# Editing a minibinder against a Tumebacillus DUF4362 protein

The target was a DUF4362 domain-containing protein from Tumebacillus.

Target sequence: MNMRKFLVLFCFLMLATGCSSTQQYSSETAIQNGDVISEGPKTGNLDKFYKFLSDMESQQPSDVKITRYTKEGDPIFFTMQYDGKKIKVFIDSSKDKFGGGTQTFQCLSIEKDEHAYETEYSLTGCDISSPLNILIVEKK

Starting binder sequence: DDRVIHVDVPSDVSEEELERIIEEAARAVAGDDAYYRPNYGGNAVEVYIYPNENAREYEYFRFRRVDQ

In silico complex, binder last:
């Protein structure tokens, strides 16, 4: 790290605001809390996501929290609640420095798409028009 | 090595036009055989763009809608 006196002073002022990225909700904490997580190729608690899918196939109410991390390290929180008919989806992107905001909508189903090195899961039958993938799982 | 390419697009572009914008970016950085899947969800789209289906190295993009 190459710093001049004037840059060192500015960096100290910026340390409280952004010289190093501090992850507010670490993937390790999310795993311990039971969140399904996705951080690049890393995933955790996938059994809870698969249980949510199985509950939906049996028309049983179920809920799951998925925390996805951008490559910049910011968490995006997906809360999905299946009531036996529809999935209520809440997306909290407020910690994503690039994206921001929140969304709430309802969907009918989750579609699984198999690819050579990964499986993609997407929400379908939603009352919004955007395509909505929610999780990509790397195959070994 | 963790370069992120940020792209702002007008908030009123259609989903179809956004998909075309992403495709053009993929071809521009990785060529005609570019392999990518947009990861939709939230207010911004992230895209890993590979030169082909078997590649491990990629370019990373974030697209977001912004009011002009």
């Amino acid at each position: 790290m190459n710093m001049r006196k004037f840059l060192v002073l500015f960096c100290f002022l910026m340390l409280a605001t952004g010289c190093s990225s501090t992850q507010q909700y670490s993937s390790e904490t999310a795993i311990q809390n039971g969140d399904v997580i996705s951080e690049g190729p890393k995933t955790g608690n996938l059994d809870k996501f698969y249980k949510f899918l199985s509950d939906m196939e049996s028309q049983q109410p179920s809920d799951v929290k998925i925390t996805r991390y951008t490559k910049e390290g910011d968490p995006i929180f997906f809360t999905m609640q299946y009531d036996g008919k529809k999935i209520k989806v809440f997306i909290d992107s407020s910690k994503d420095k690039f994206g921001g905001g929140t969304q709430t909508f309802q969907c009918l189903s989750i579609e699984k798409d198999e690819h050579a090195y990964e499986t993609e899961y997407s929400l379908t039958g939603c009352d919004i028009s955007s395509p909505l993938n929610i999780l990509i799982v790397e195959k070994k | 090595d963790d370069r992120v390419i940020h792209v702002d697009v007008p908030s009123d572009v259609s989903e179809e036009e956004l998909e075309r914008i992403i495709e053009e970016a993929a071809r521009a950085v990785a060529g005609d055989d570019a392999y990518y899947r947009p990861n939709y969800g939230g207010n911004a789209v992230e895209v890993y763009i590979y030169p082909n289906e078997n590649a491990r190295e990629y370019e990373y993009f974030r697209f977001r809608r912004v009011d002009q």

Every structure, and the effect of every edit, was inferred from computer predictions rather than measured.

## Position 40 and the binder's loops

The first mutant changed V to N at position 4, Y to D at position 40 and N to L at position 54. Loop residues V4 and N54 had touched target E72 and Y117, respectively, while Y40, on strand 2, lay against target P131 and made a backbone hydrogen bond to N133.

The predicted stability of the complex hardly moved, so the starting design remained the running best. N4 added a hydrogen bond to target E72, D40 switched to target R68 and L132, and L54 rested on target Y117. Gains and losses may have cancelled.

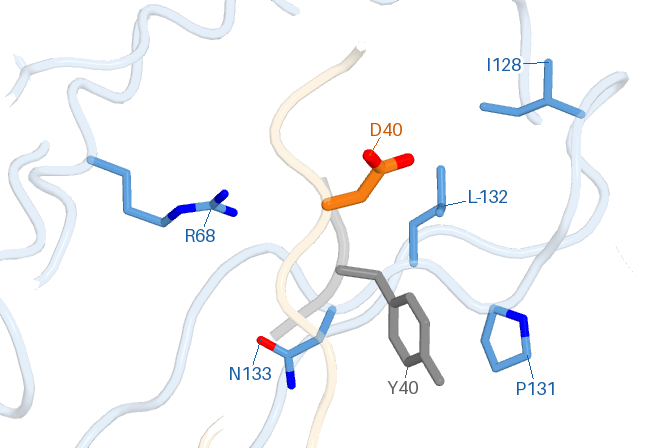
Y to D at position 40, with the old side chain gray, the new one orange, and target residues including R68, P131, L132 and N133 blue. The close-ups each come from a single predicted structure, whose polar contacts are dashed; the text follows the consensus of the predictions, so the two can differ.

The next mutant changed Y to P at position 40 and N to F at position 54, again replacing the ring against target P131 and the amide bonded to target Y117. The pair was predicted to stabilize the complex and became the running best. P40 settled against target I91 and L132, whereas F54 only grazed target Y117. Proline's compact, nonpolar ring probably suited that hydrophobic patch, though neither edit was tested alone.

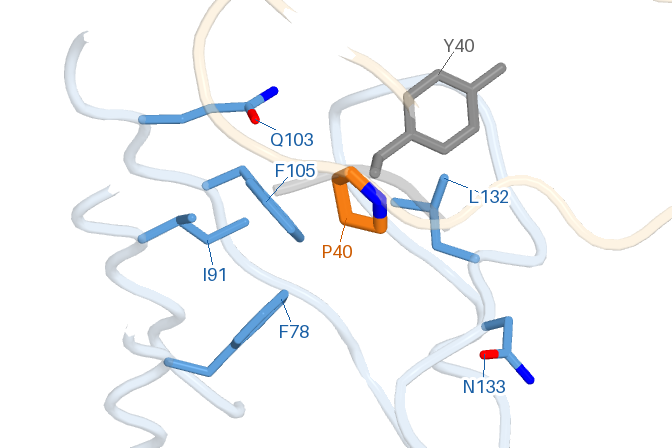
Y to P at position 40 near target F78, I91 and L132, with the old binder laid onto the new pose.

## Strand 4 and the flanks of the interface

Changing Y to D at position 58 and R to F at position 64 replaced a loop tyrosine that lay along target K71 and hydrogen-bonded to it, and a strand 4 arginine that touched target F98 and bonded to its backbone. This mutant was predicted to destabilize the complex severely and was dropped. It could not be placed reliably, so its contacts were unknown. Any attraction between aspartate and lysine apparently failed to make up for what was removed.

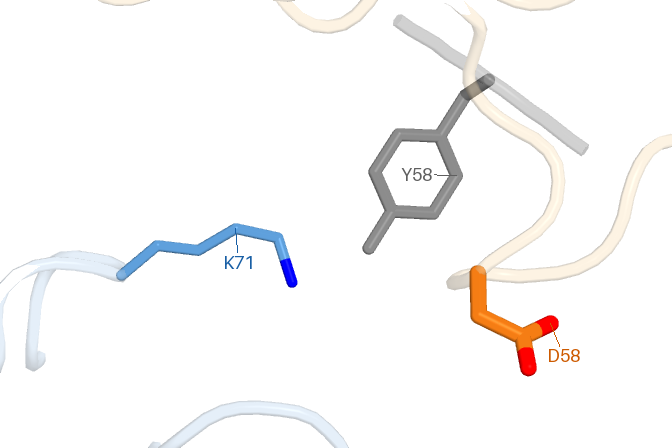
Y to D at position 58 beside target K71, with the mutant laid onto the earlier pose.

Another mutant combined P to A at position 40 with R to T at position 62. P40 had sat against target I91 and L132, while R62, on strand 4, formed salt bridges with target E72 and D96 and touched F98. A large destabilization was predicted, with no trustworthy binding arrangement. Short, neutral threonine cannot replace those salt bridges, and alanine offers less nonpolar surface than proline, so either edit could have been responsible.

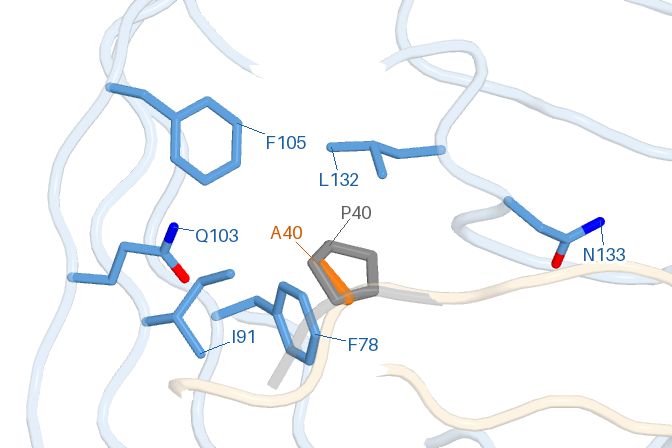
P to A at position 40 among target F78, I91 and L132.

Next came Y to F at position 35 with R to Q at position 64. Y35, on strand 2, had hydrogen-bonded to target H115 and E120, and R64 had held target F98. These edits were predicted to destabilize the complex greatly, leaving the binder's placement uncertain. Phenylalanine lacks tyrosine's bonding hydroxyl, and glutamine lacks arginine's reach and charge. Both mutants without R64 had fared badly, but each carried another plausible cause.

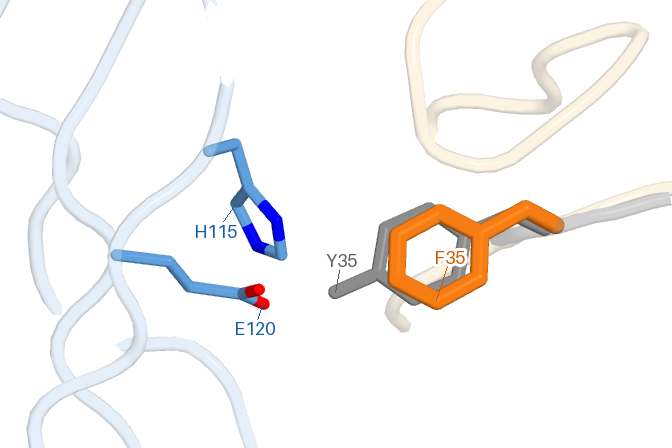
Y to F at position 35 near target H115 and E120, with the mutant laid onto the earlier pose.

A single edit, Y to H at position 60, replaced a strand 4 ring that leaned on target K71. It was predicted to destabilize the complex sharply, and no dependable pose emerged. The smaller, more polar histidine may have been a poor neighbor for the lysine's hydrocarbon stem.

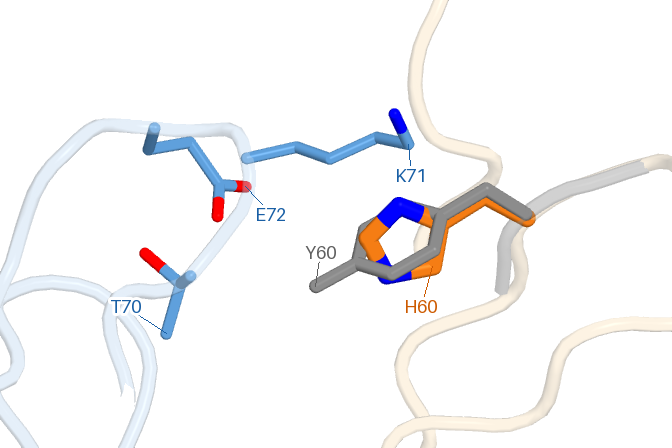
Y to H at position 60 near target T70, K71 and E72, with the mutant laid onto the earlier pose.

The following mutant changed E to I at position 19 and E to Q at position 53. E19, on the helix, had hydrogen-bonded to target S129, and loop residue E53 had just brushed target H115. The prediction was a much less stable complex, so the running best stayed unchanged. The mutant had no reliable placement, and those modest original contacts did not explain so large an effect.

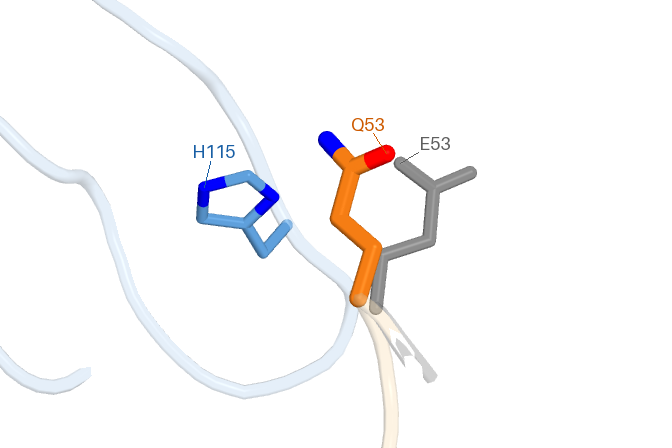
E to Q at position 53 beside target H115, with the mutant laid onto the earlier pose.

## Strand 2 and its surroundings

One mutant brought together E to R at position 19, P to A at position 38 and F to D at position 54. E19 had bonded to target S129, P38 had paired backbone to backbone with target N133, and F54 had scarcely reached target Y117.

The combination was predicted to stabilize the complex, and all three edits were carried forward. R19 had no persistent partner, A38 kept the backbone pairing, and D54 touched target A116 and bonded to its backbone. Nearby, binder R37 gained contact with target I136, and binder P40 with target F78. Strand 2 may have seated more closely, but no single edit could be credited.

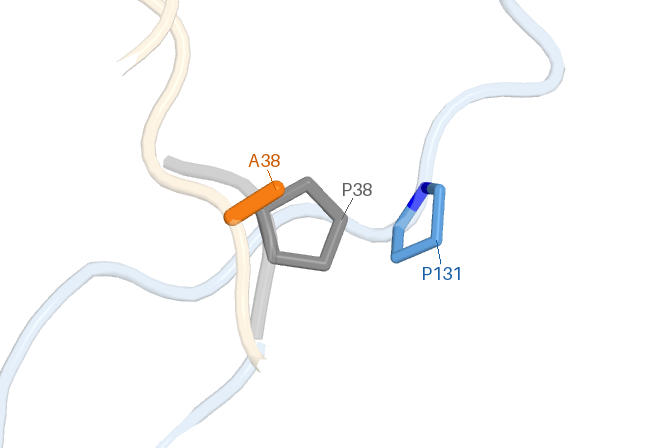
P to A at position 38 beside target P131.

The next edits were H to V at position 6 and R to K at position 37. H6, on strand 1, had bonded to target E72 and touched F98. R37 had formed a salt bridge with target E118 and lain across E120, N133 and I136.

This mutant was predicted to destabilize the complex. V6 retained only target F98, K37 retained only the salt bridge, and binder A38 lost its backbone pairing. Conserving charge may not have been enough, since lysine lacks arginine's broad, flat tip, although losing the histidine's hydrogen bond could also have mattered.

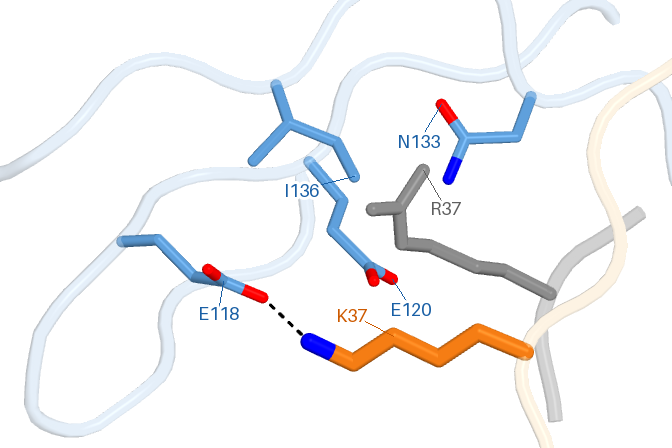
R to K at position 37 among target E118, E120, N133 and I136.

Changing N to L at position 39 replaced an amide that touched target R68 and N133 and hydrogen-bonded to the latter. Predicted stability stayed about level, and the edit was not kept. L39 lost the hydrogen bonding but reached target I136, suggesting an even trade of polar for nonpolar contact.

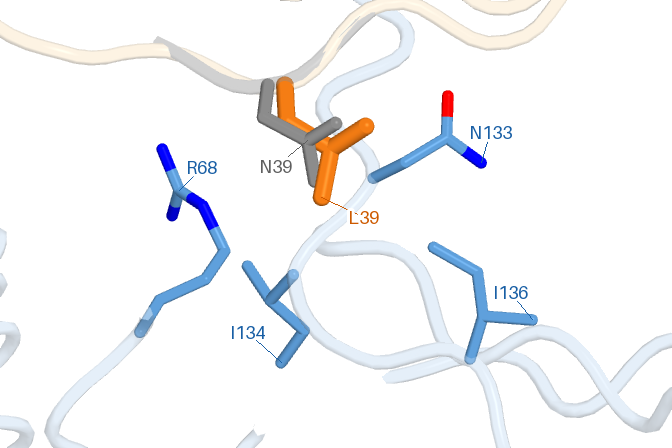
N to L at position 39 near target R68, N133, I134 and I136.

E to R at position 24 was then paired with P to Y at position 40. E24, on the helix, had no lasting target contact, while P40 nestled among target F78, I91 and L132 and made a backbone bond to R68. The edits were predicted to destabilize the complex. R24 likewise found no partner, and Y40 kept only target L132. This supported the idea that proline fitted the patch better than bulky tyrosine, though the charge reversal could have contributed.

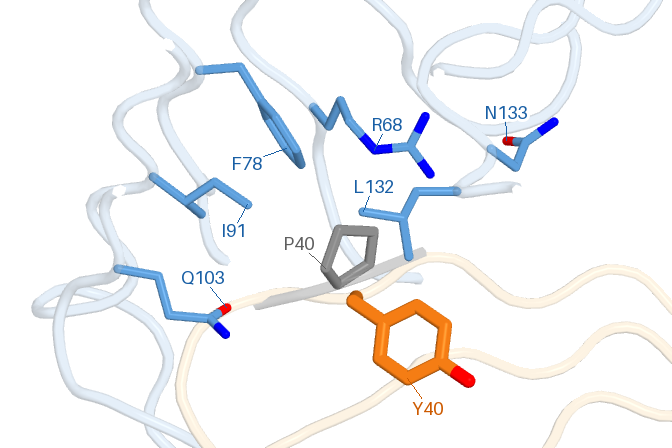
P to Y at position 40 among target R68, F78, I91 and L132.

## The surfaces facing target K71 and N133

Y to V at position 60 removed a tyrosine that, in this running best, both touched target K71 and bonded to its backbone. The complex was predicted to be about as stable as before, and Y60 was retained. V60 still met the lysine, without the hydrogen bond. Set beside the histidine mutant, this suggested that nonpolar contact mattered more than having a ring, although the two were made in different backgrounds.

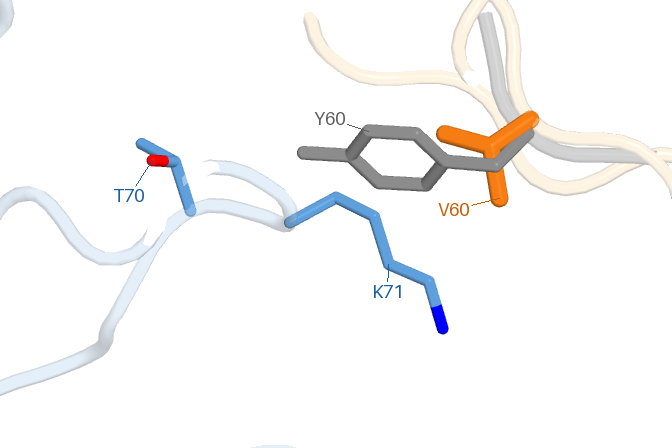
Y to V at position 60 beside target T70 and K71.

N to F at position 39 again replaced the amide lying by target R68 and bonded to target N133. This lone edit was predicted to stabilize the complex, and the mutant became the running best. F39 spread across target R68, N133, I134 and I136, while binder R37 gained a salt bridge to target E120. The ring reached I134 where leucine had not, and its wider nonpolar face probably more than repaid the lost hydrogen bonding.

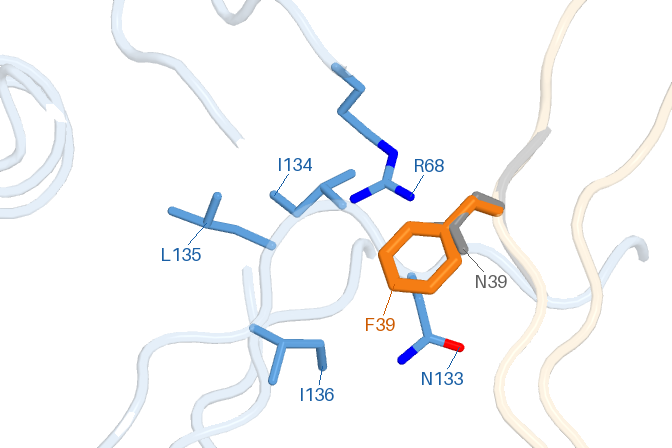
N to F at position 39 among target R68, N133, I134 and I136.

## The helix and the face of the sheet

R to E at position 19 restored the starting residue in place of an arginine that now rested on target P131. A strong destabilization of the complex was predicted. E19 made no consistent contact, binder E15 lost its bond to target S130, and binder Y36 lost touch with target P131. Arginine may have helped seat this edge of the interface. Earlier designs had accommodated glutamate, so its cost probably depended on the surrounding edits.

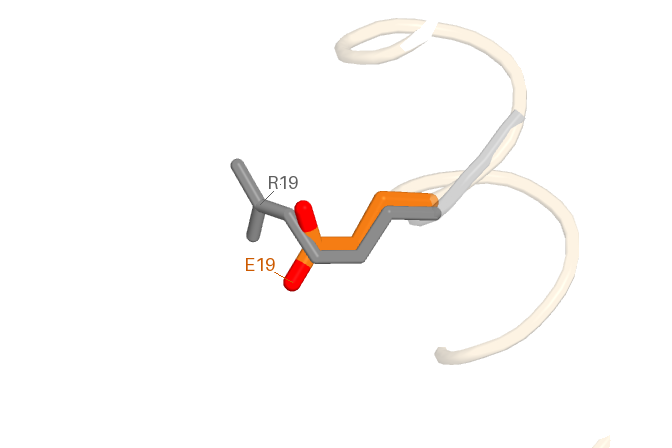
R to E at position 19, with the old binder laid onto the new pose.

Another mutant changed R to Y at position 19, E to F at position 46 and Y to V at position 60. R19 and Y60 had contacted target P131 and K71, respectively, while E46, on strand 3, formed a salt bridge with target R68 and touched T70.

Together they were predicted to destabilize the complex heavily. Y19 met target S130 and P131, F46 met target R68, T70 and I76, and V60 had no steady partner. The new packing may not have covered the loss of the salt bridge, but the edits' separate effects remained unknown.

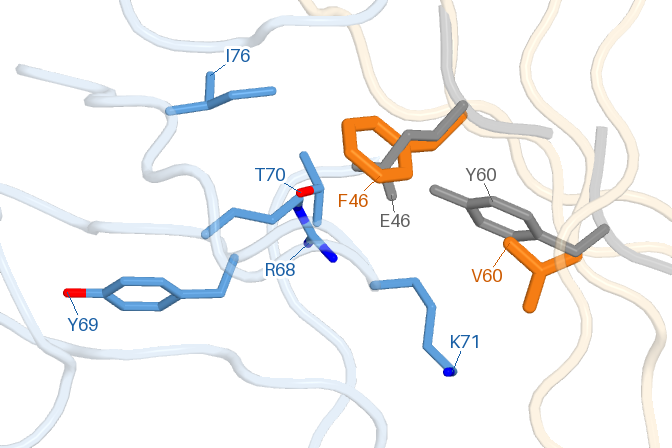
E to F at position 46 and Y to V at position 60 near target R68, T70, K71 and I76.

A to V at position 38 came with F to Y at position 39. A38 had touched target P131 and paired with N133, and F39 had covered target R68, N133, I134 and I136. The edits were predicted neither to stabilize nor to destabilize the complex appreciably, and were not kept. V38 preserved the backbone pairing, and Y39 kept the ring's partners except target I136. The main features of the strand seemed to have survived.

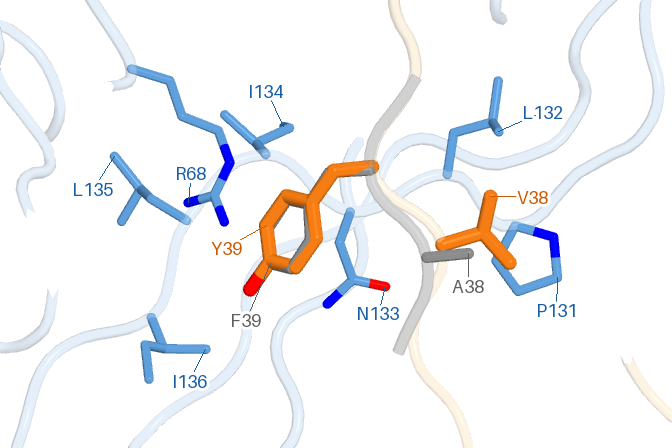
A to V at position 38 and F to Y at position 39 near target R68, P131, N133 and I134.

F to R at position 39 and G to Y at position 41 replaced that same ring and a glycine whose backbone bonded to target S93. The complex was predicted to be far less stable. R39 still touched target N133 and I136 but placed its positive charge close to target R68. Y41 reached target I76, S93 and D96, while binder Y35 lost contacts with target H115 and E120. Repulsion, added bulk or both may have displaced the strand.

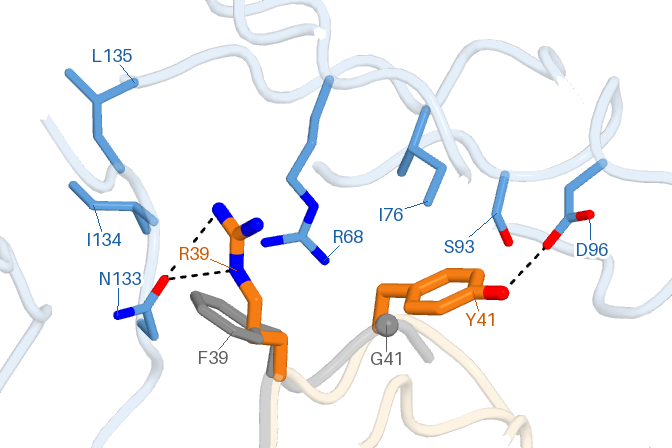
F to R at position 39 and G to Y at position 41 near target R68, S93, D96 and N133, with the old binder laid onto the new pose.

## The whole interface

The overall best was the mutant that introduced F39, predicted to form a far more stable complex than the starting design. It carried E to R at position 19, P to A at position 38, N to F at position 39, Y to P at position 40 and N to D at position 54.

Final binder sequence: DDRVIHVDVPSDVSEEELRRIIEEAARAVAGDDAYYRAFPGGNAVEVYIYPNEDAREYEYFRFRRVDQ

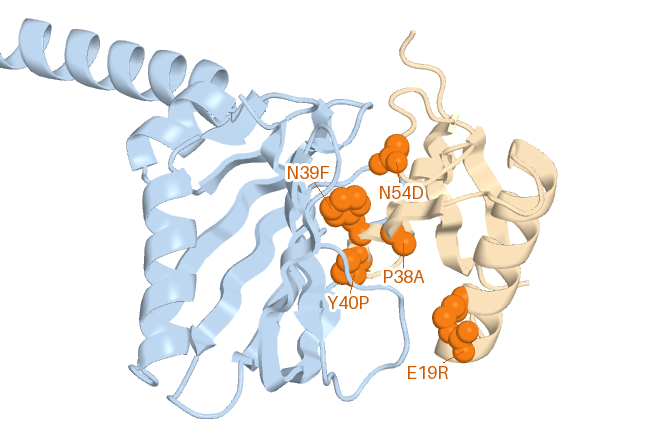
The final complex, with the target pale blue, the binder pale orange and side chains that differ from the start as orange spheres.

The predictions favored a binder whose strand 2 paired with the backbone of target N133 through position 38. Beside it, they favored an aromatic ring at position 39, reaching target I134, and probably a compact proline at position 40 against target F78, I91 and L132. In that setting, arginine was strongly preferred to glutamate at position 19. Position 60 accepted tyrosine or, in one background, valine against target K71. D54 had no steady contact in the final complex, leaving its value uncertain.

Evidence from combined edits also favored keeping the surrounding polar contacts: binder Y35 and R37 at the target's E118 and E120 patch, binder E46 at target R68, and binder H6, Y58, R62 and R64 along the target loops bearing K71, E72, D96 and F98. The predictions argued against trimming these side chains, against histidine at position 60, and against combining a positive charge at position 39 with bulk at position 41.